Tuning a nanobody against a type-4 uracil-DNA glycosylase

The nanobody covers a patch of helix, strand and loop near the C-terminal end of a bacterial type-4 uracil-DNA glycosylase. Aromatic and aliphatic side chains share this surface with a few polar ones.

Target sequence: MPRENDLTPVFEGYLSTLRFLREMGIETLPLPKESPMPIHDEPVPSEPEPREERRDPALLLKELEEGLVNCTRCKLAKGRNKLVFGEGNPDADLMFVGEGPGRDEDIQGRPFVGRAGQLLTRIINAMKMKRSDVYIANIVKCRPPNNRNPEPDEVLACKPFLMKQIEIIRPRVICALGSVAFQNLMETKASISKFRGTLYPWRDEIFIIPTFHPAFLLRNPKKKREVWEDMQKIMAFLSKGGV

Starting nanobody: QVQLQESGGGLVQAGGSLRLSCAASGNINDNTYFGWYRQAPGKERELVASIINGELTKYADSVKGRFTISRDNAKNTVYLQMNSLKPEDTAVYYCAAQVITGGIVANSGVSGMDYWGQGTQVTVSS

Here is the predicted structure of the unmutated complex.
Amino acid sequence: MPRENDLTPVFEGYLSTLRFLREMGIETLPLPKESPMPIHDEPVPSEPEPREERRDPALLLKELEEGLVNCTRCKLAKGRNKLVFGEGNPDADLMFVGEGPGRDEDIQGRPFVGRAGQLLTRIINAMKMKRSDVYIANIVKCRPPNNRNPEPDEVLACKPFLMKQIEIIRPRVICALGSVAFQNLMETKASISKFRGTLYPWRDEIFIIPTFHPAFLLRNPKKKREVWEDMQKIMAFLSKGGV
Amino acid sequence: QVQLQESGGGLVQAGGSLRLSCAASGNINDNTYFGWYRQAPGKERELVASIINGELTKYADSVKGRFTISRDNAKNTVYLQMNSLKPEDTAVYYCAAQVITGGIVANSGVSGMDYWGQGTQVTVSS
């Protein structure tokens, strides 16, 4: 009896995880694996490449972010608390791109940290990845008033910075989260419902897969299974280069 | 098998318009990738425009705002409406198709296309 009150947050966290797995259609729980030889976590010292090209994506992203600290290129700057640049692995094979910051993101200066962002994190974890293994960004980097969709002039002003992030990171796959991200990356008015779940070539070597936005999944739990199917396609595509 | 036949090419003055048609037959569905490609003398064949499922379109930068790709599913015909034509648009235009498998569109380059039409000449005079 007293034990239940002391463990309520842990027990509710466990139940929330089980509900998430059931709603996503995940039949096996991926357990953490212990490795006594974690060589892959050590950063490899950067040496000049003996070939034609050198790059430091972490430094390039930092320089880009520093150039945006006081950005006023569009009217969204007036209402933002913090600019939400994006975050994650500078060499990620997988990027997630959403619409723009919500309330929690604007306060924290980080992408996808509210309720929808927590669902995205659980999806990434179900893919056996951490947020630090991927890169997460948005079409616009400042919160629109009342969370409205970004307007065309706001996208025109801000999207070039997302394009620079993509050029620096060179992902293999971009997962477009929701209609705004899909339509602006693919330059289309097409319905995301019709095109979700297929990997489309976007630039020579980068593919885009559209899927439902996590905020939509919060209101439409039955759609979570479709999103998990899309994540499995991403995982399968990324593993083709592995042995 | 898919068979593709282009028509509508010809000679036109700069600033004019042409509409190319690609009649498609065989094992095609709403998700078949169709593209218009062109090859000018001495140049490599390049993508001009593509369409999936009648809606998801892509255009080369050089033709955006001037060219429109569309598909009539009832007639299994893909169109390329070419407006504000320039002498630089002079080329042989090819219709091409790709079978989409496994939920992955292959790359949109020439090597990714499974089927090709015979081509139709478009000549834009100054």
């Amino acid at each position: 009896m007293p034990r239940e009150n002391d463990l309520t947050p842990v027990f509710e966290g466990y139940l929330s995880t089980l509900r998430f797995l059931r709603e996503m259609g995940i039949e096996t729980l991926p357990l953490p694996k212990e490795s006594p030889m974690p060589i892959h976590d050590e950063p490899v010292p950067s040496e000049p490449e003996p070939r034609e090209e050198r790059r430091d994506p972490a430094l390039l992203l930092k320089e880009l972010e520093e150039g945006l600290v006081n950005c006023t290129r569009c009217k969204l700057a007036k209402g933002r608390n913090k600019l939400v640049f994006g975050e994650g692995n500078p060499d990620a094979d997988l990027m997630f791109v959403g619409e723009g910051p919500g309330r929690d993101e604007d306060i924290q200066g980080r992408p996808f940290v509210g309720r929808a962002g927590q669902l995205l994190t659980r999806i990434i974890n179900a893919m056996k990845m951490k947020r630090s293994d991927v890169y997460i960004a948005n079409i616009v980097k400042c919160r629109p008033p009342n969370n409205r969709n970004p307007e065309p002039d706001e996208v025109l002003a801000c999207k070039p910075f997302l394009m620079k992030q993509i050029e620096i990171i060179r992902p293999r796959v971009i997962c477009a989260l929701g209609s705004v991200a899909f339509q602006n990356l693919m330059e289309t008015k097409a319905s995301i419902s019709k095109f979700r779940g297929t990997l489309y070539p976007w630039r020579d070597e980068i593919f885009i897969i559209p899927t439902f936005h996590p905020a939509f999944l919060l209101r439409n739990p039955k759609k979570k299974r479709e999103v998990w199917e899309d994540m499995q396609k991403i995982m399968a595509f990324l593993s083709k280069g592995g042995v | 098998q898919v068979q593709l036949q282009e028509s509508g090419g010809g000679l036109v003055q700069a600033g004019g318009s042409l509409r190319l048609s690609c009649a498609a037959s065989g094992n095609i569905n709403d998700n078949t990738y169709f593209g218009w490609y062109r090859q000018a003398p001495g140049k490599e064949r390049e993508l001009v425009a593509s369409i999936i499922n009648g809606e998801l379109t892509k255009y080369a930068d050089s033709v955006k705002g001037r060219f429109t790709i569309s598909r009539d599913n009832a007639k299994n015909t893909v169109y390329l409406q070419m407006n504000s034509l320039k002498p630089e648009d002079t080329a042989v235009y090819y219709c091409a198709a790709q079978v989409i498998t496994g939920g992955i569109v292959a790359n949109s380059g020439v090597s990714g296309m499974d089927y090709w039409g015979q081509g139709t000449q478009v000549t834009v005079s100054s």

Structures and outcomes are computed, not measured: each mutation's effect is inferred from a predicted interface. Numbering runs sequentially along each chain and follows no antibody scheme. All mutations are in the binder, and each mutant is built on and compared with the best design so far.

1. Q: What does p.Leu56Val do in CDR2?

A: The calculation disfavors it, so leucine stays. Binder Leu56 rests against target Met186, Thr188, Phe195 and Tyr200, whereas the mutant cannot be placed reliably. Valine may be too short to fill this largely hydrophobic patch.

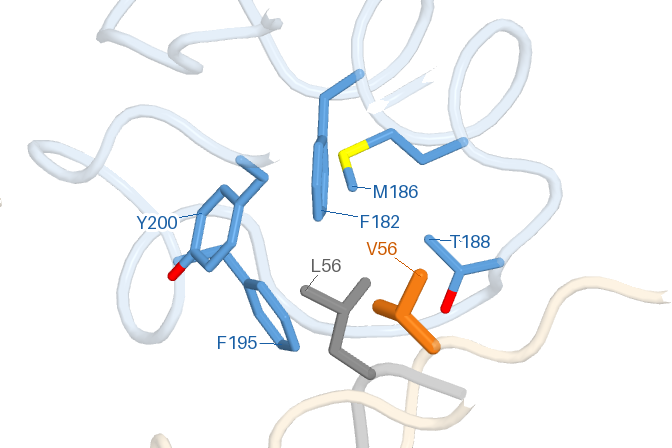
Mutation p.Leu56Val, old side chain gray and new orange, with target Met186, Thr188, Phe195 and Tyr200 in blue. The close-ups each come from a single predicted structure, whose polar contacts are dashed; the discussion ignores those that don't recur across predictions.

2. Q: How does p.Ile28Val in CDR1 fare together with p.Asn53Gly in CDR2?

A: The pair is favored and carried forward. Binder position 28 has no consistent target contact before or after. Gly53 keeps the backbone hydrogen bond to target Lys194 but gives up asparagine's packing against Lys194 and Phe195, and binder Glu55 also stops packing against that lysine. These losses do not explain the gain, and neither mutation can be credited alone.

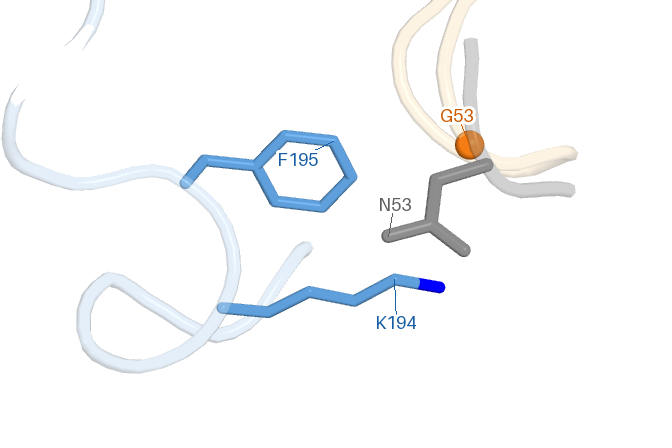
Mutation p.Asn53Gly with target Lys194 and Phe195.

3. Q: What follows from p.Leu56Trp?

A: It is strongly disfavored and dropped. Leucine here contacts target Phe182, Met186, Thr188, Phe195 and Tyr200, while the mutant has no dependable binding geometry. The rigid indole is probably too bulky for that space.

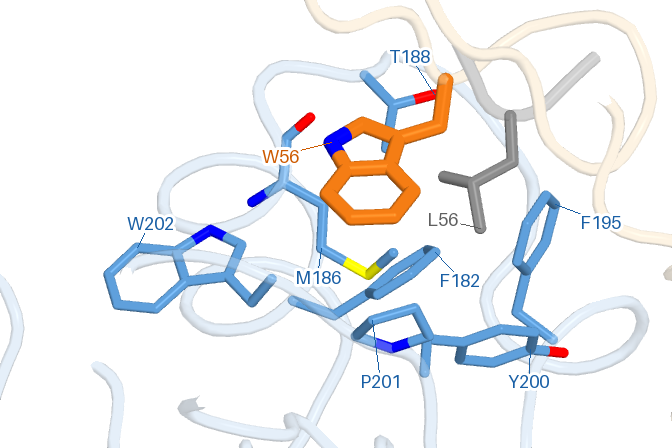
Mutation p.Leu56Trp with target Phe182, Met186, Phe195 and Tyr200.

4. Q: What about p.Lys58Met in CDR2 with p.Ile104Ser in CDR3?

A: The calculation disfavors this mutant, and neither mutation is kept. Binder position 58 trades a hydrogen bond to the backbone of target Trp202 for packing against Met186. Where binder Ile104 leans on target Leu199, serine only grazes it and Thr198. The nanobody shifts: its Gly103 and Val105 lose their backbone hydrogen bonds to target Leu199, Val105 leaves target Tyr200, and its Lys64 nears the like-charged target Arg203. Losing a hydrophobic anchor may loosen CDR3, though the mutations are not separated.

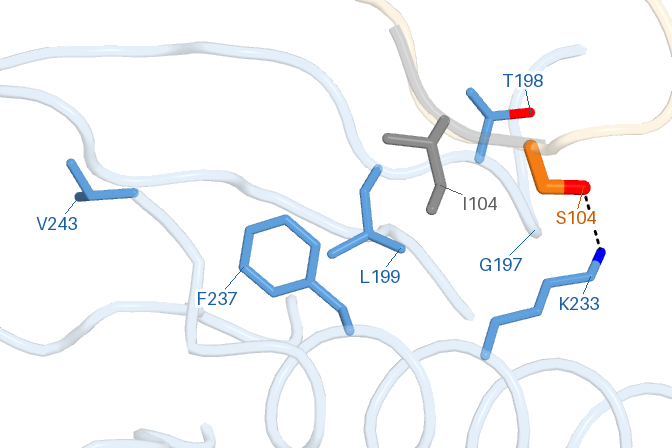
Mutation p.Ile104Ser with target Thr198, Leu199 and Phe237.

5. Q: What happens with p.Gly53Trp and p.Glu55Gln in CDR2, plus p.Ala106Phe in CDR3?

A: The trio is strongly disfavored and set aside. Beforehand, binder Gly53 hydrogen-bonds to target Lys194, binder Glu55 forms a salt bridge with it, and binder Ala106 brushes target Pro201. The mutant's placement is uncertain. Added bulk, the lost negative charge or both could be responsible.

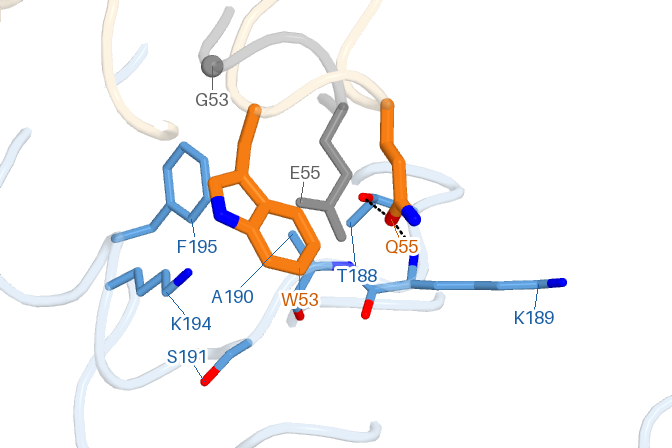
Mutations p.Glu55Gln and p.Gly53Trp with target Ala190, Lys194 and Phe195.

6. Q: What is the effect of p.Asn31Asp in CDR1?

A: The calculation is essentially indifferent, and asparagine stays. It only skims target Lys194, and aspartate makes no lasting contact, so the new charge apparently finds no partner.

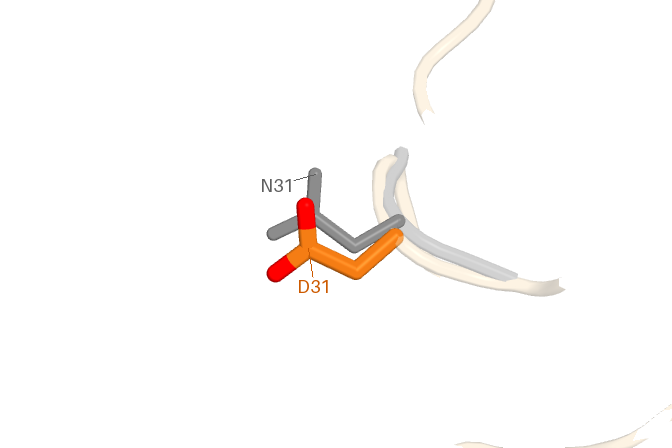
Mutation p.Asn31Asp, with the old binder overlaid on the new pose and no target residue near enough to draw.

7. Q: How does p.Ile104Leu fare in CDR3?

A: It comes out about level, so isoleucine remains. Leucine keeps the contact with target Leu199 and also reaches Phe207 and Phe237, without evident benefit. Either hydrophobic isomer seems adequate here.

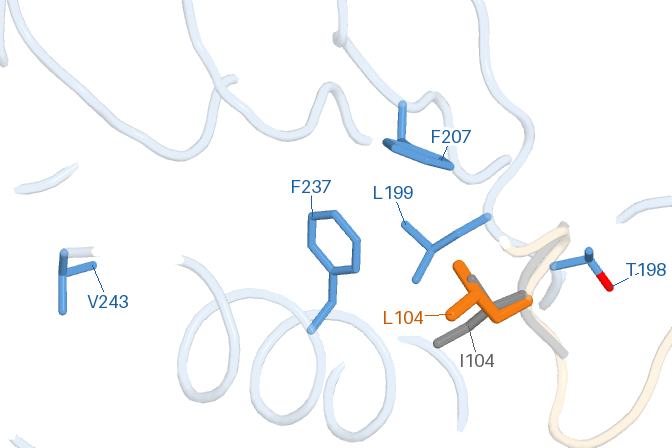
Mutation p.Ile104Leu with target Leu199, Phe207 and Phe237.

8. Q: What does p.Leu56Lys do?

A: It is heavily disfavored by the calculation and discarded. Leucine's packing against target Phe195, Tyr200 and their neighbours gives way to a complex that cannot be modelled with confidence. Burying a charge among nonpolar groups is costly, which is the likely reason.

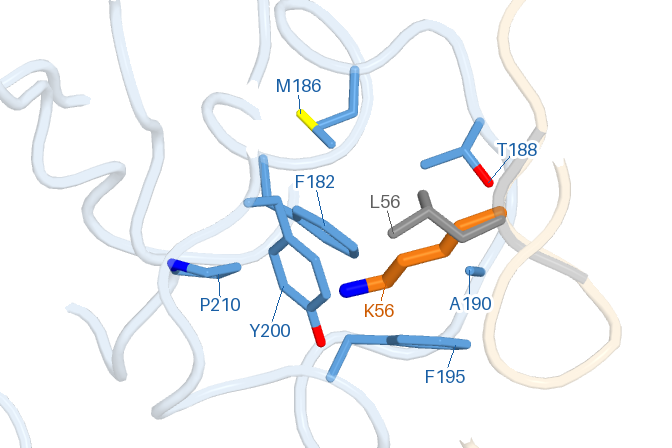
Mutation p.Leu56Lys, overlaid on the earlier design's pose, with target Phe182, Met186, Phe195 and Tyr200.

9. Q: What comes of p.Ser108Tyr in CDR3?

A: Favored by the calculation, this mutant becomes the best design so far. Serine scarcely reaches target Pro201, while tyrosine lies against it and hydrogen-bonds to its backbone. Aromatic rings pair well with proline, which plausibly contributes. Elsewhere, binder Ile52 gains contact with target Phe195, and binder Lys58 loses its bond to target Trp202.

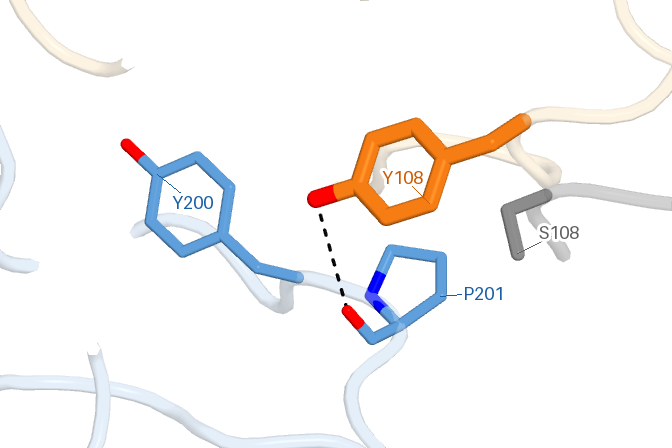
Mutation p.Ser108Tyr with target Tyr200 and Pro201.

10. Q: What about p.Ala106Arg in the same loop?

A: The calculation favors it, and it is retained. Like alanine, arginine has only glancing contact with target Pro201 and Phe207, so the contacts leave the gain unexplained.

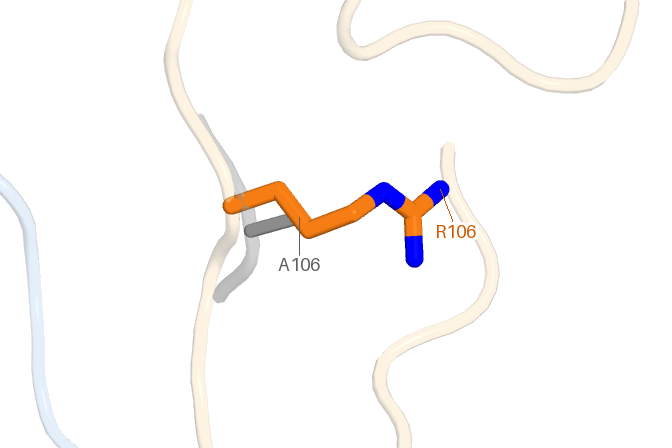
Mutation p.Ala106Arg, with no target residue close enough to show.

11. Q: How do p.Tyr33Pro, p.Thr57Ile and p.Asn107Ser, one in each CDR, fare together?

A: The combination is favored, and all three go forward. Binder positions 33 and 57 lack stable target contacts either way, and position 107 still just brushes target Pro201. Binder Ile104 picks up target Phe237, while binder Ile52 leaves target Phe195. An indirect effect on loop shape is possible, but no single mutation can take the credit.

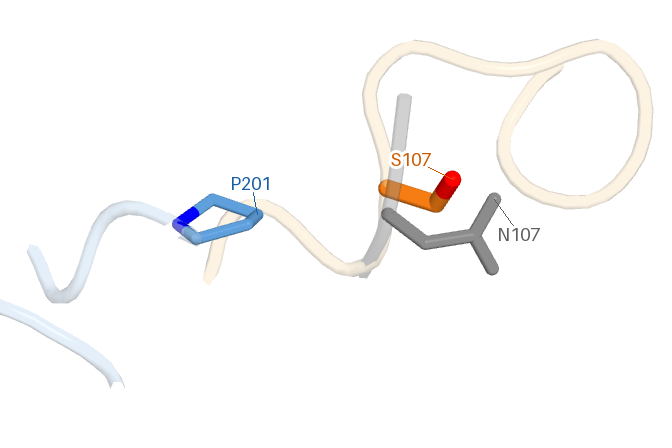
Mutation p.Asn107Ser with target Pro201.

12. Q: What results from p.Gly53Glu, p.Leu56Met and p.Tyr108Trp?

A: This mutant is disfavored and left behind. Binder Glu53 rests on target Phe195 but lacks glycine's backbone bond to target Lys194. Binder Met56 keeps target Phe195 and Tyr200, exchanging Thr188 for Phe182 and Met186. Binder Trp108 preserves tyrosine's interactions with target Pro201. The lost hydrogen bond is a plausible cause, though nothing isolates it.

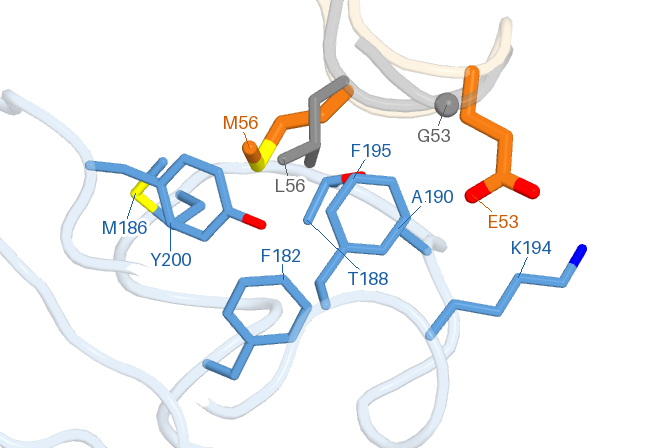
Mutations p.Leu56Met and p.Gly53Glu with target Met186, Lys194, Phe195 and Tyr200.

13. Q: What does p.Ile52Trp do in CDR2?

A: The calculation strongly disfavors it, so isoleucine stays. Tryptophan retains contact with target Tyr200 and adds Pro201, but the salt bridge from binder Glu55 to target Lys194 disappears. The larger ring may push CDR2 out of position.

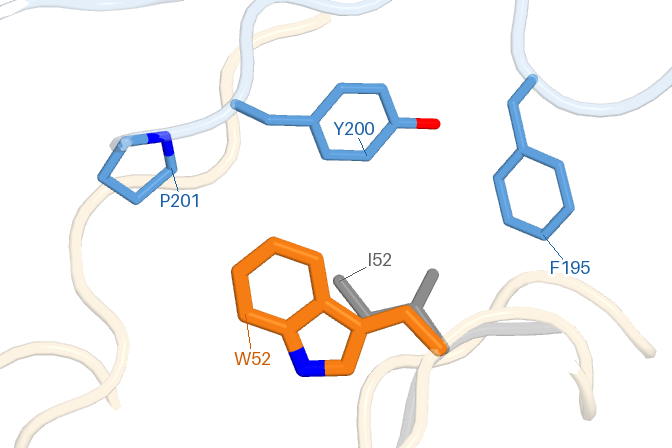
Mutation p.Ile52Trp with target Phe195, Tyr200 and Pro201.

14. Q: What happens when p.Asn31Asp and p.Leu56Trp join p.Val105Ala in CDR3?

A: The set is strongly disfavored, and none is adopted. Binder Asn31 by now hydrogen-bonds to the backbone of target Lys194, a bond aspartate loses. Binder Trp56 bonds to the backbone of target Met186 but leaves Thr188. Binder Ala105 keeps its backbone pairing with target Leu199 but no longer packs against Pro201. Although contacts form elsewhere, binder Ile52 loses target Tyr200, and binder Tyr108 loses its hydrogen bond. Tryptophan is a likely contributor, being strongly disfavored on its own in mutant 3.

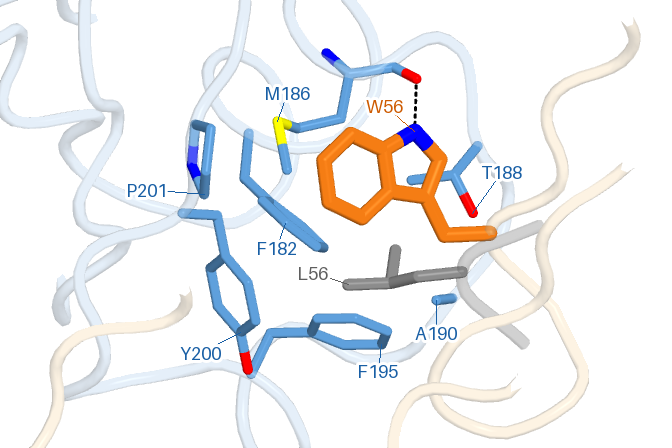
Mutation p.Leu56Trp with target Met186, Thr188, Phe195 and Tyr200.

The best design overall is mutant 11, carrying p.Ile28Val, p.Tyr33Pro, p.Asn53Gly, p.Thr57Ile, p.Ala106Arg, p.Asn107Ser and p.Ser108Tyr. It is strongly favored over the start, and its interface is predicted with confidence.

Final sequence: QVQLQESGGGLVQAGGSLRLSCAASGNVNDNTPFGWYRQAPGKERELVASIIGGELIKYADSVKGRFTISRDNAKNTVYLQMNSLKPEDTAVYYCAAQVITGGIVRSYGVSGMDYWGQGTQVTVSS

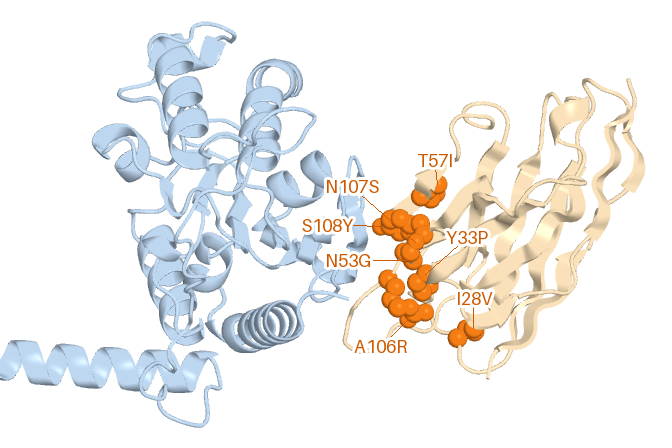
The final complex, target pale blue and binder pale orange, with side chains that differ from the start as orange spheres.

In CDR2, the predictions favor medium-sized aliphatic side chains: Leu56 against target Thr188, Phe195 and Tyr200, and Ile52 against target Tyr200. The preferred design also holds target Lys194 through a salt bridge from binder Glu55 and hydrogen bonds from binder Asn31 and Gly53.

In CDR3, they favor backbone pairing of Gly103 and Val105 with target Leu199, isoleucine or leucine at binder position 104, and tyrosine at 108 against target Pro201. Binder Arg106 is also preferred, for no clear reason.

The predictions argue against valine, tryptophan or lysine at binder position 56 and tryptophan at 52. Large side chains at 53, a neutral residue at 55 and serine at 104 also look risky, though that evidence comes only from combined mutations.